Designing a minibinder against a nucleoid occlusion protein

This site mixes greasy leucine, valine and aromatic side chains with histidines, charged residues and exposed backbone groups. A binder has to cover the nonpolar surface while compensating the polar groups for the water they lose. The target is a nucleoid occlusion protein from Alphaproteobacteria, possibly just one domain of it, and the binder is a 70-residue helical protein.

Target sequence: MSKSSSRAASAHTLTERPVASLKPAARNARTHSRKQIRQIAASIERFGFVNPVLVSDAGEIVAGHGRVEAARHLGLERVPTLTLSHLSAADLRAYVLADNKLALNAG

Starting binder: SREITVEDLKREFERALREFGPIARDLFLFFLSLAEDLKKGEISSEEIRRGLRQTDEYYRKNLERIRAAQ

The two are predicted to dock like this:
């Protein structure tokens, strides 16, 4: 089997992806103000793009929309990503609801 | 090597949250994805360990920059 685990960015791996290949989630992409995007872009310029974007197998952004928008504004070609295996809409909704409470529920 | 359980993944997430701070909230989806594949029998413990090690090494190498950026 010459097509071992390396033939594509498989689930659960950290890889660089072209920014142009990343798509907003069709369901509900969180919007950011232009001020927020400028702040994110300034952070990227100062510190680099270090916090990976979470993406589906198809390249849909699951988390990190503002970072991707800032990366596009800066003209970055590639960004680090973590590819998730398939997650149901229910799982993604649970993440959104838990996001503000994650630190309190980590115990 | 021992088999990884869903409880092991929960502990790994909790450790990541304590060590890496707010960035680890994004990792919840990564750990959830691993747990779902584990429940479905679609990933081995060896594959999970590899993914956890790679991710941990990435965040550790970049920890100061990530914290400064948040």
């Amino acid at each position: 089997m010459s097509k071992s685990s390396s033939r594509a960015a498989s689930a659960h791996t950290l890889t660089e992806r072209p920014v142009a290949s990343l798509k907003p989630a069709a369901r509900n992409a969180r919007t950011h103000s232009r001020k927020q995007i400028r702040q994110i872009a300034a952070s990227i310029e100062r510190f680099g793009f270090v916090n990976p974007v979470l993406v589906s197998d198809a390249g849909e952004i699951v988390a990190g929309h503002g970072r991707v928008e800032a990366a596009r504004h800066l003209g970055l070609e590639r960004v680090p990503t973590l590819t998730l295996s398939h997650l149901s809409a229910a799982d993604l909704r649970a993440y959104v609801l838990a996001d503000n409470k994650l630190a309190l529920n980590a115990g | 090597s021992r088999e990884i359980t869903v409880e092991d993944l929960k502990r790994e997430f909790e450790r990541a949250l304590r060590e890496f701070g707010p960035i680890a909230r994004d990792l919840f989806l990564f750990f959830l994805s691993l747990a779902e594949d584990l429940k479905k029998g679609e990933i081995s413990s060896e594959e999970i360990r590899r993914g956890l090690r790679q991710t941990d090494e990435y965040y550790r190498k970049n920890l100061e920059r990530i914290r400064a950026a948040q």

All structures and effects on binding described here come from computed models of the complex, not from measurements. Each candidate is built from and compared with the template, meaning the best design so far. Swaps always refer to binder positions.

1. Q: What does R25W+L27Y+Y58A do, changing a loop, helix 2 and helix 3? A: It is expected to reduce affinity greatly, and no reliable complex emerges. In the template, Arg25 hydrogen-bonds to the backbone of target Asp99, Leu27 grazes target Leu82, and Tyr58 covers target Leu14, Val50 and Pro52. Alanine cannot fill the space of that ring, a plausible cost, although the swaps cannot be judged separately.

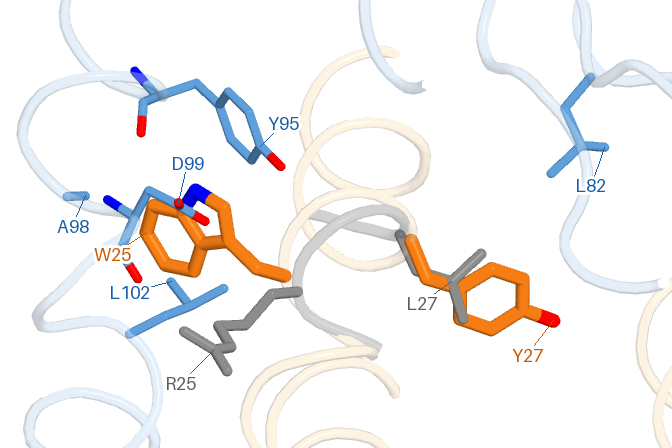
R25W and L27Y, laid onto the template's pose near target Leu82, Asp99 and Leu102, with old side chains gray, new ones orange and target residues blue. Throughout, dashed lines are the polar contacts of just the one model drawn; the description keeps to bonds found in a majority of the models.

2. Q: How does D37S+N62A, in helices 2 and 3, compare? A: A large gain in affinity is expected. Asp37 hydrogen-bonds to target His12 and Ser85, whereas Ser37 keeps only the Ser85 bond. Ala62 lies against target Val50 as asparagine does, and binder Lys40 now reaches target His86. Smaller, less polar side chains may be cheaper to strip of water here. Both swaps enter the template.

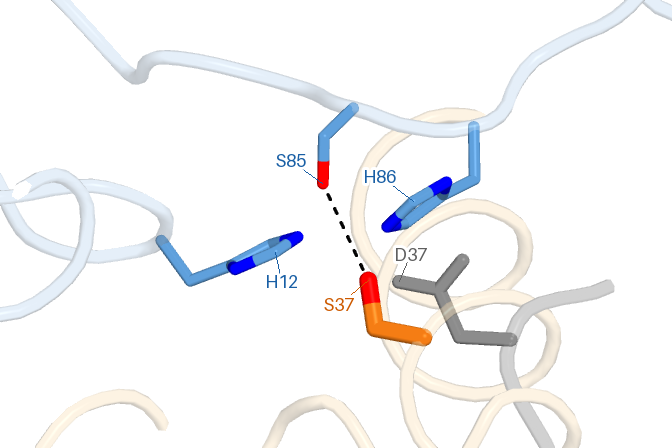
D37S beside target His12, Ser85 and His86.

3. Q: What follows from F28M+L29Y in helix 2, together with I66W in helix 3? A: Affinity is expected to fall sharply, and the model cannot place the binder with confidence. In the template, Phe28 rests on target Tyr95, Leu29 sits among target Leu54, Leu87, Leu92 and Tyr95, and Ile66 meets target Phe47 and Val50. Larger rings at 29 and 66 may overcrowd these nonpolar contacts.

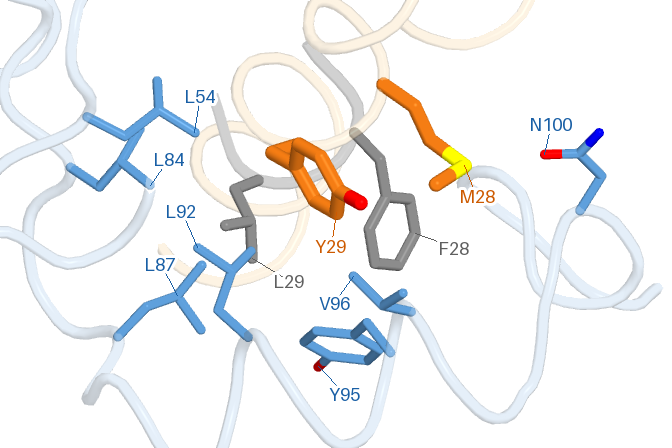
L29Y and F28M near target Leu54, Leu87, Leu92 and Tyr95.

4. Q: What happens with I23Q+A62W, in the loop before helix 2 and in helix 3? A: This pair is expected to reduce affinity substantially. Both positions still touch target Val50, and Gln23 keeps the backbone bond to target Asn51. However, binder Arg65 loses its hydrogen bonds to the backbone of target Phe47 and Phe49, and Ser37 lets go of target Ser85. Tryptophan may push helix 3 out of position, while glutamine is a more polar partner for valine.

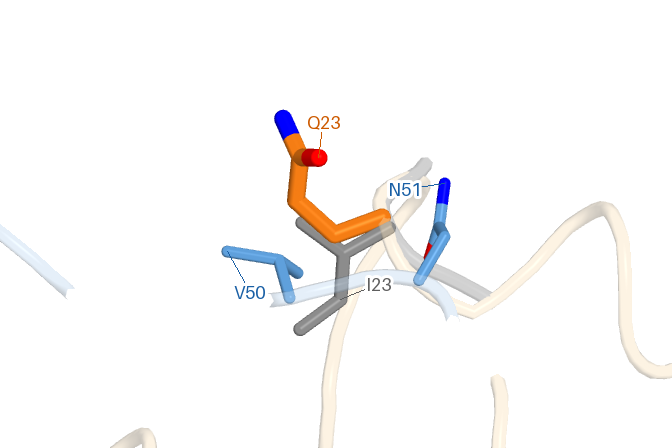
I23Q beside target Val50 and Asn51.

5. Q: How does the binder fare with L29Y+S33Q+A69W, in helix 2 and at the end of helix 3? A: A steep drop in affinity is expected, with no dependable binding arrangement. Leu29 is again taken from its leucine-rich pocket. The template's Ser33 fits against target Leu84 and Leu87 while hydrogen-bonding to target His12 and the Ser85 backbone, and Ala69 touches target Phe47. Every swap adds bulk, so crowding is a reasonable guess.

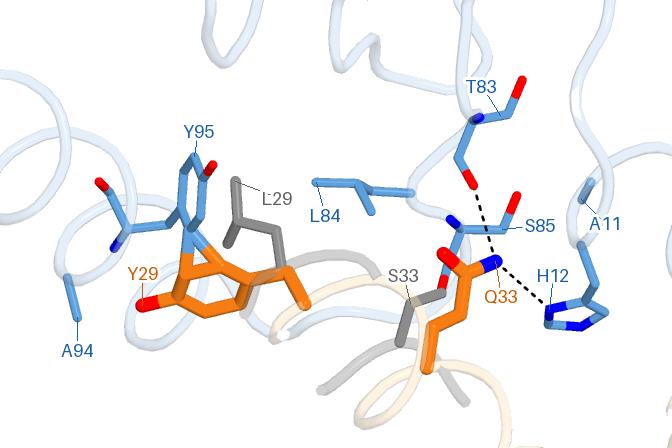
S33Q and L29Y near target His12, Leu84, Ser85 and Tyr95.

6. Q: What is the effect of L32P+L34H+E42L, in helix 2 and the following loop? A: The expected affinity is much lower. Leu32 contacts target Leu87 and Asp91, but Pro32 only brushes target Tyr95. His34 adds a hydrogen bond to target His12, while Leu42 gives up the glutamate's bond to target His86. Binder Ser33 also loses its hold on target His12 and Leu87. Proline lacks the backbone NH that a helix needs, so it may distort this stretch.

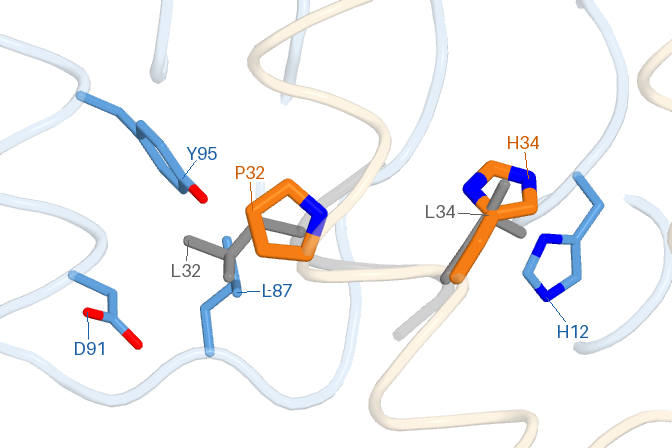
L34H and L32P near target His12, Leu87, Asp91 and Tyr95.

7. Q: What comes of the loop swaps and helix 3 swap in D26S+E42D+Y58R? A: They are expected to reduce affinity severely, leaving the binder's position uncertain. Serine cannot reproduce the salt bridge from Asp26 to target Arg67, and aspartate shortens the side chain that bonds to target His86. Arginine brings charge to the spot where Tyr58 covers target Leu14, Val50, Pro52 and Pro80. Any of these could contribute.

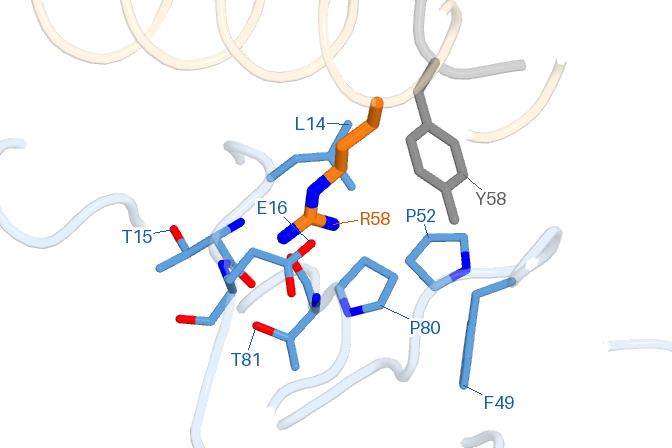
Y58R, laid onto the template's pose near target Leu14, Phe49, Pro52 and Pro80.

8. Q: What does the charge reversal E36K in helix 2 do? A: It is expected to enhance affinity. Glu36 lies against target His86, and Lys36 keeps that contact while adding a salt bridge to target Asp91. In the starting design, the glutamate sits close to this same negative charge. The gain belongs to this lone swap and probably reflects the better charge match. Lys36 joins the template.

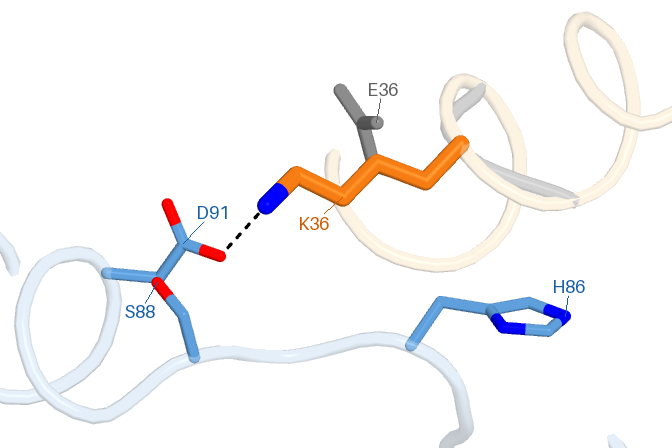
E36K beside target His86, Ser88 and Asp91.

9. Q: Where does I23Y+L34T+Y58V lead, spanning a loop and helices 2 and 3? A: Much weaker binding is expected, and no trustworthy complex is found. The template's Ile23 meets target Val50, and Leu34 meets target His12. Valine at 58 is nonpolar, but it has neither tyrosine's reach nor a hydroxyl for the backbone of target Phe49 and Val50. Greasiness alone may be insufficient there, though the other swaps cloud the inference.

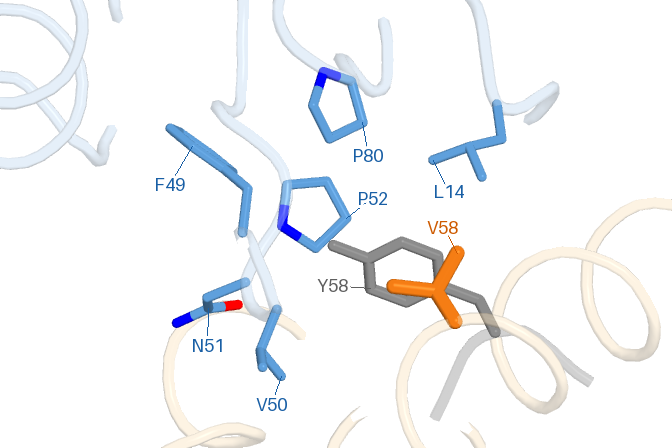
Y58V near target Leu14, Phe49, Val50, Pro52 and Pro80.

10. Q: What about L29Q+A69D+Q70F, in helix 2 and at the C-terminus? A: The combination is expected to reduce affinity heavily, and the models settle on no convincing placement. Glutamine puts a polar amide where Leu29 meets target leucines, and aspartate puts a charge where Ala69 meets target Phe47. Gln70 has only a glancing contact with target Arg46 to lose. Polar groups facing nonpolar surface are a likely cost.

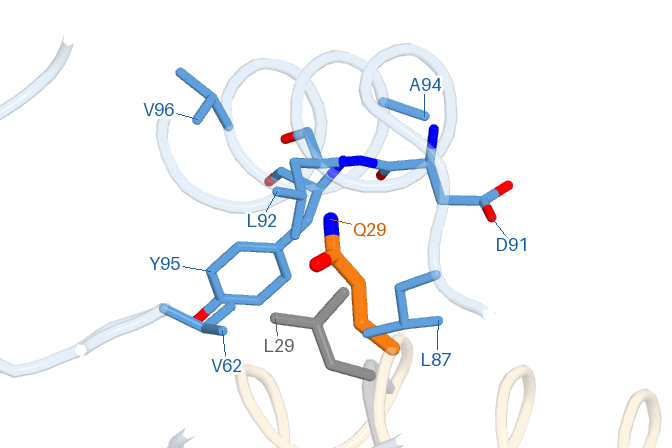
L29Q, laid onto the template's pose near target Val62, Leu87, Leu92 and Tyr95.

11. Q: How does D26Y+S33Y+Y58M perform, across a loop and helices 2 and 3? A: A major loss of affinity is expected, without a credible bound structure. The swaps remove the acid that pairs with target Arg67 and hydrogen-bonds to target Tyr95, put a large ring in the snug Ser33 site, and replace Tyr58 with a flexible chain lacking a hydroxyl. Their individual shares are unknown.

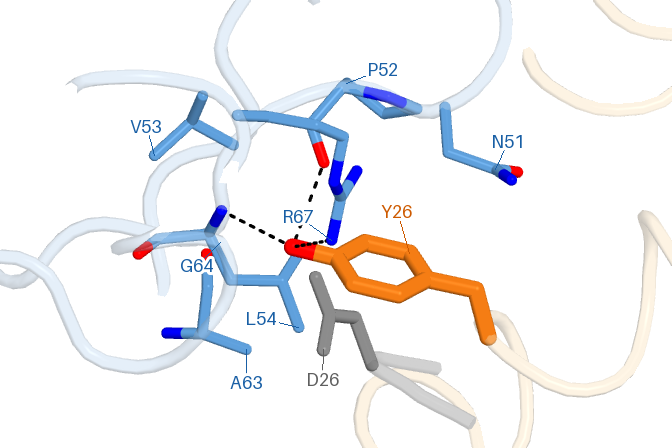
D26Y near target Asn51, Pro52, Leu54 and Arg67.

12. Q: What happens when the same loop swap is paired with a helix 3 swap, as D26Y+R65V? A: Affinity is expected to decrease. Tyr26 spreads over target Asn51, Pro52, Leu54 and Tyr95 and hydrogen-bonds to target Arg67, but the salt bridge is gone. Val65 touches target Phe47 without arginine's bonds to the target backbone, and binder Ala62 leaves target Val50. The added surface apparently fails to repay these losses.

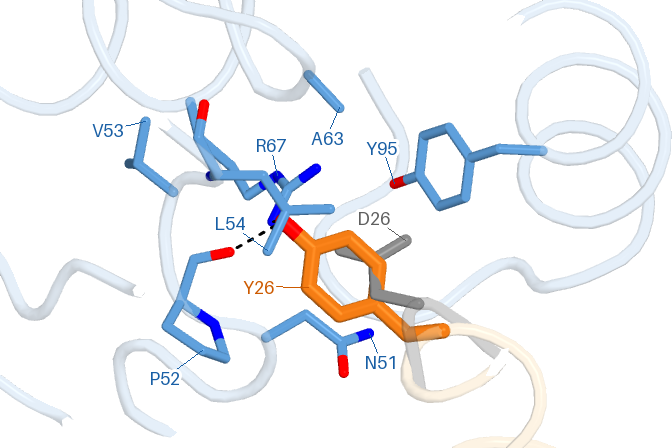
D26Y among target Asn51, Pro52, Leu54, Arg67 and Tyr95.

13. Q: What does S37D do, restoring the original helix 2 residue? A: The reversal is expected to reduce affinity. Ser37 bonds only to target Ser85, while Asp37 also bonds to target His12 and His86. Meanwhile, binder Lys40 loses target His86, and binder Gln54 loses target Thr13. Extra hydrogen bonds may not cover the cost of dehydrating a carboxylate and displacing its neighbors. This suggests that serine supplies at least part of the gain in candidate 2.

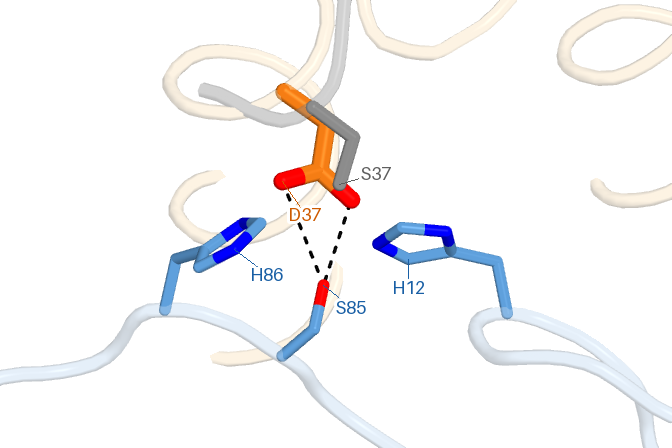
S37D beside target His12, Ser85 and His86.

14. Q: What results from F28E+K40R+T55V, in helices 2 and 3? A: Together they are expected to enhance affinity. Glu28 rests on target Tyr95 as phenylalanine does, Arg40 adds a hydrogen bond to target His86, and Val55 keeps target Leu82 but leaves target Leu14. Binder Arg25 gains contact with target Asn51, while Ser37 loses its bond to target Ser85. The arginine bond and a greasier partner for Leu82 may help, but no swap is isolated. All three pass into the template.

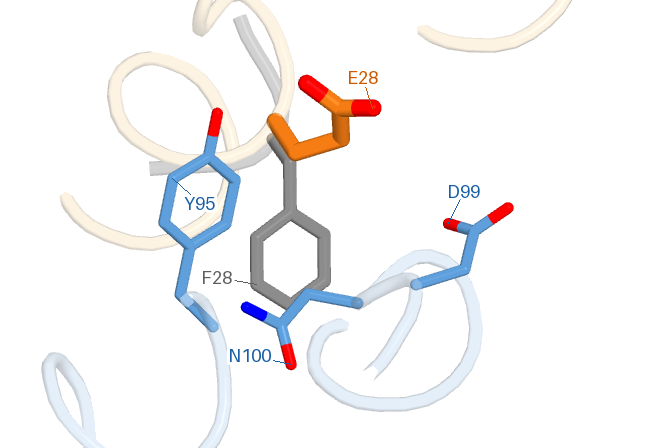
F28E near target Tyr95, Asp99 and Asn100.

15. Q: How does I23L+D26N+Q54L, in the loop before helix 2 and in helix 3, measure up? A: Lower affinity is expected. Leu23 stays on target Val50 but loses the backbone bond to target Asn51. Asn26 hydrogen-bonds to target Arg67, yet forfeits the salt bridge and the bond to target Tyr95. Leu54 of the binder merely skims target Leu14, whose backbone Gln54 bonds to. Similar shapes seem unable to substitute for these polar links.

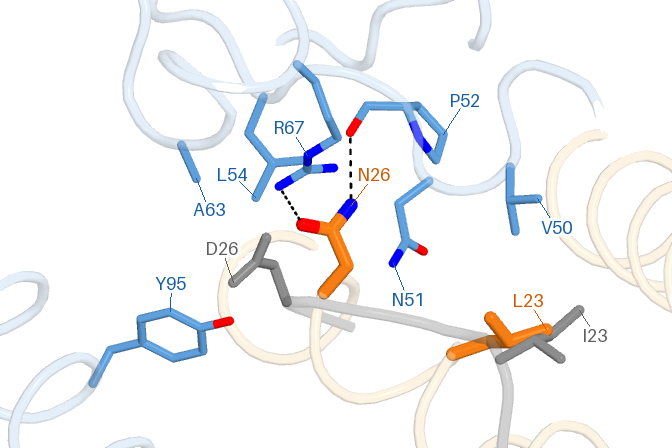
D26N and I23L near target Val50, Asn51, Arg67 and Tyr95.

16. Q: What is the outcome of F13L+E42D, in helix 1 and the loop after helix 2? A: These swaps are expected to reduce affinity. Phe13 reaches target Leu104, whereas Leu13 makes no lasting target contact. Asp42 still hydrogen-bonds to target His86 but no longer lies against it, and binder Arg25 loses target Asn51. Both replacements are smaller, so lost reach is a plausible explanation.

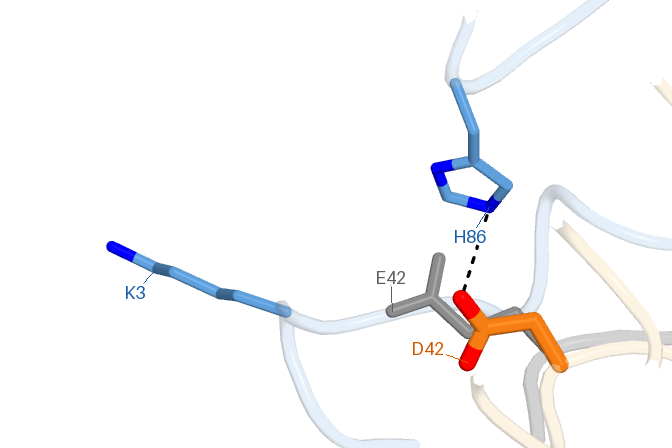
E42D near target Lys3 and His86.

The best design overall is candidate 14, which carries F28E+E36K+D37S+K40R+T55V+N62A. Its interface is modelled with confidence, and its predicted affinity is far above that of the starting binder.

Final binder: SREITVEDLKREFERALREFGPIARDLELFFLSLAKSLKRGEISSEEIRRGLRQVDEYYRKALERIRAAQ

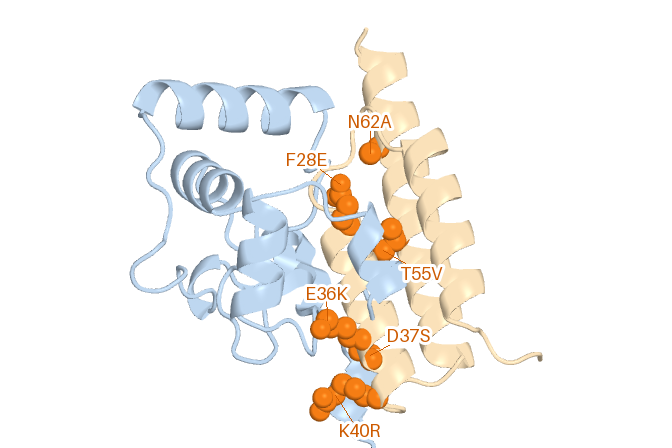
The whole final complex, with the target pale blue, the binder pale orange and side chains that differ from the start as orange spheres.

For this target, the predictions favor a close-fitting nonpolar center. Binder Leu29, Phe30 and Leu32 cover the surface formed by target Leu54, Leu82, Leu84, Leu87 and Tyr95, with a small Ser33 bonding alongside. On helix 3, they favor Tyr58 over target Leu14, Pro52 and Pro80, a small residue at 62 against target Val50, and Arg65 reaching the backbone of target Phe47.

Around that center, the models prefer an acid at binder position 26 for target Arg67, lysine at 36 for target Asp91, serine rather than aspartate at 37, and long polar side chains at 40 and 42 for target His86. Only the preferences at 36 and 37 rest on single swaps, and the rest are inferred from combinations and contacts. The predictions argue against proline in helix 2, added bulk at 29, 33 or 62, polar groups in the leucine pocket, and giving up Asp26 or Tyr58.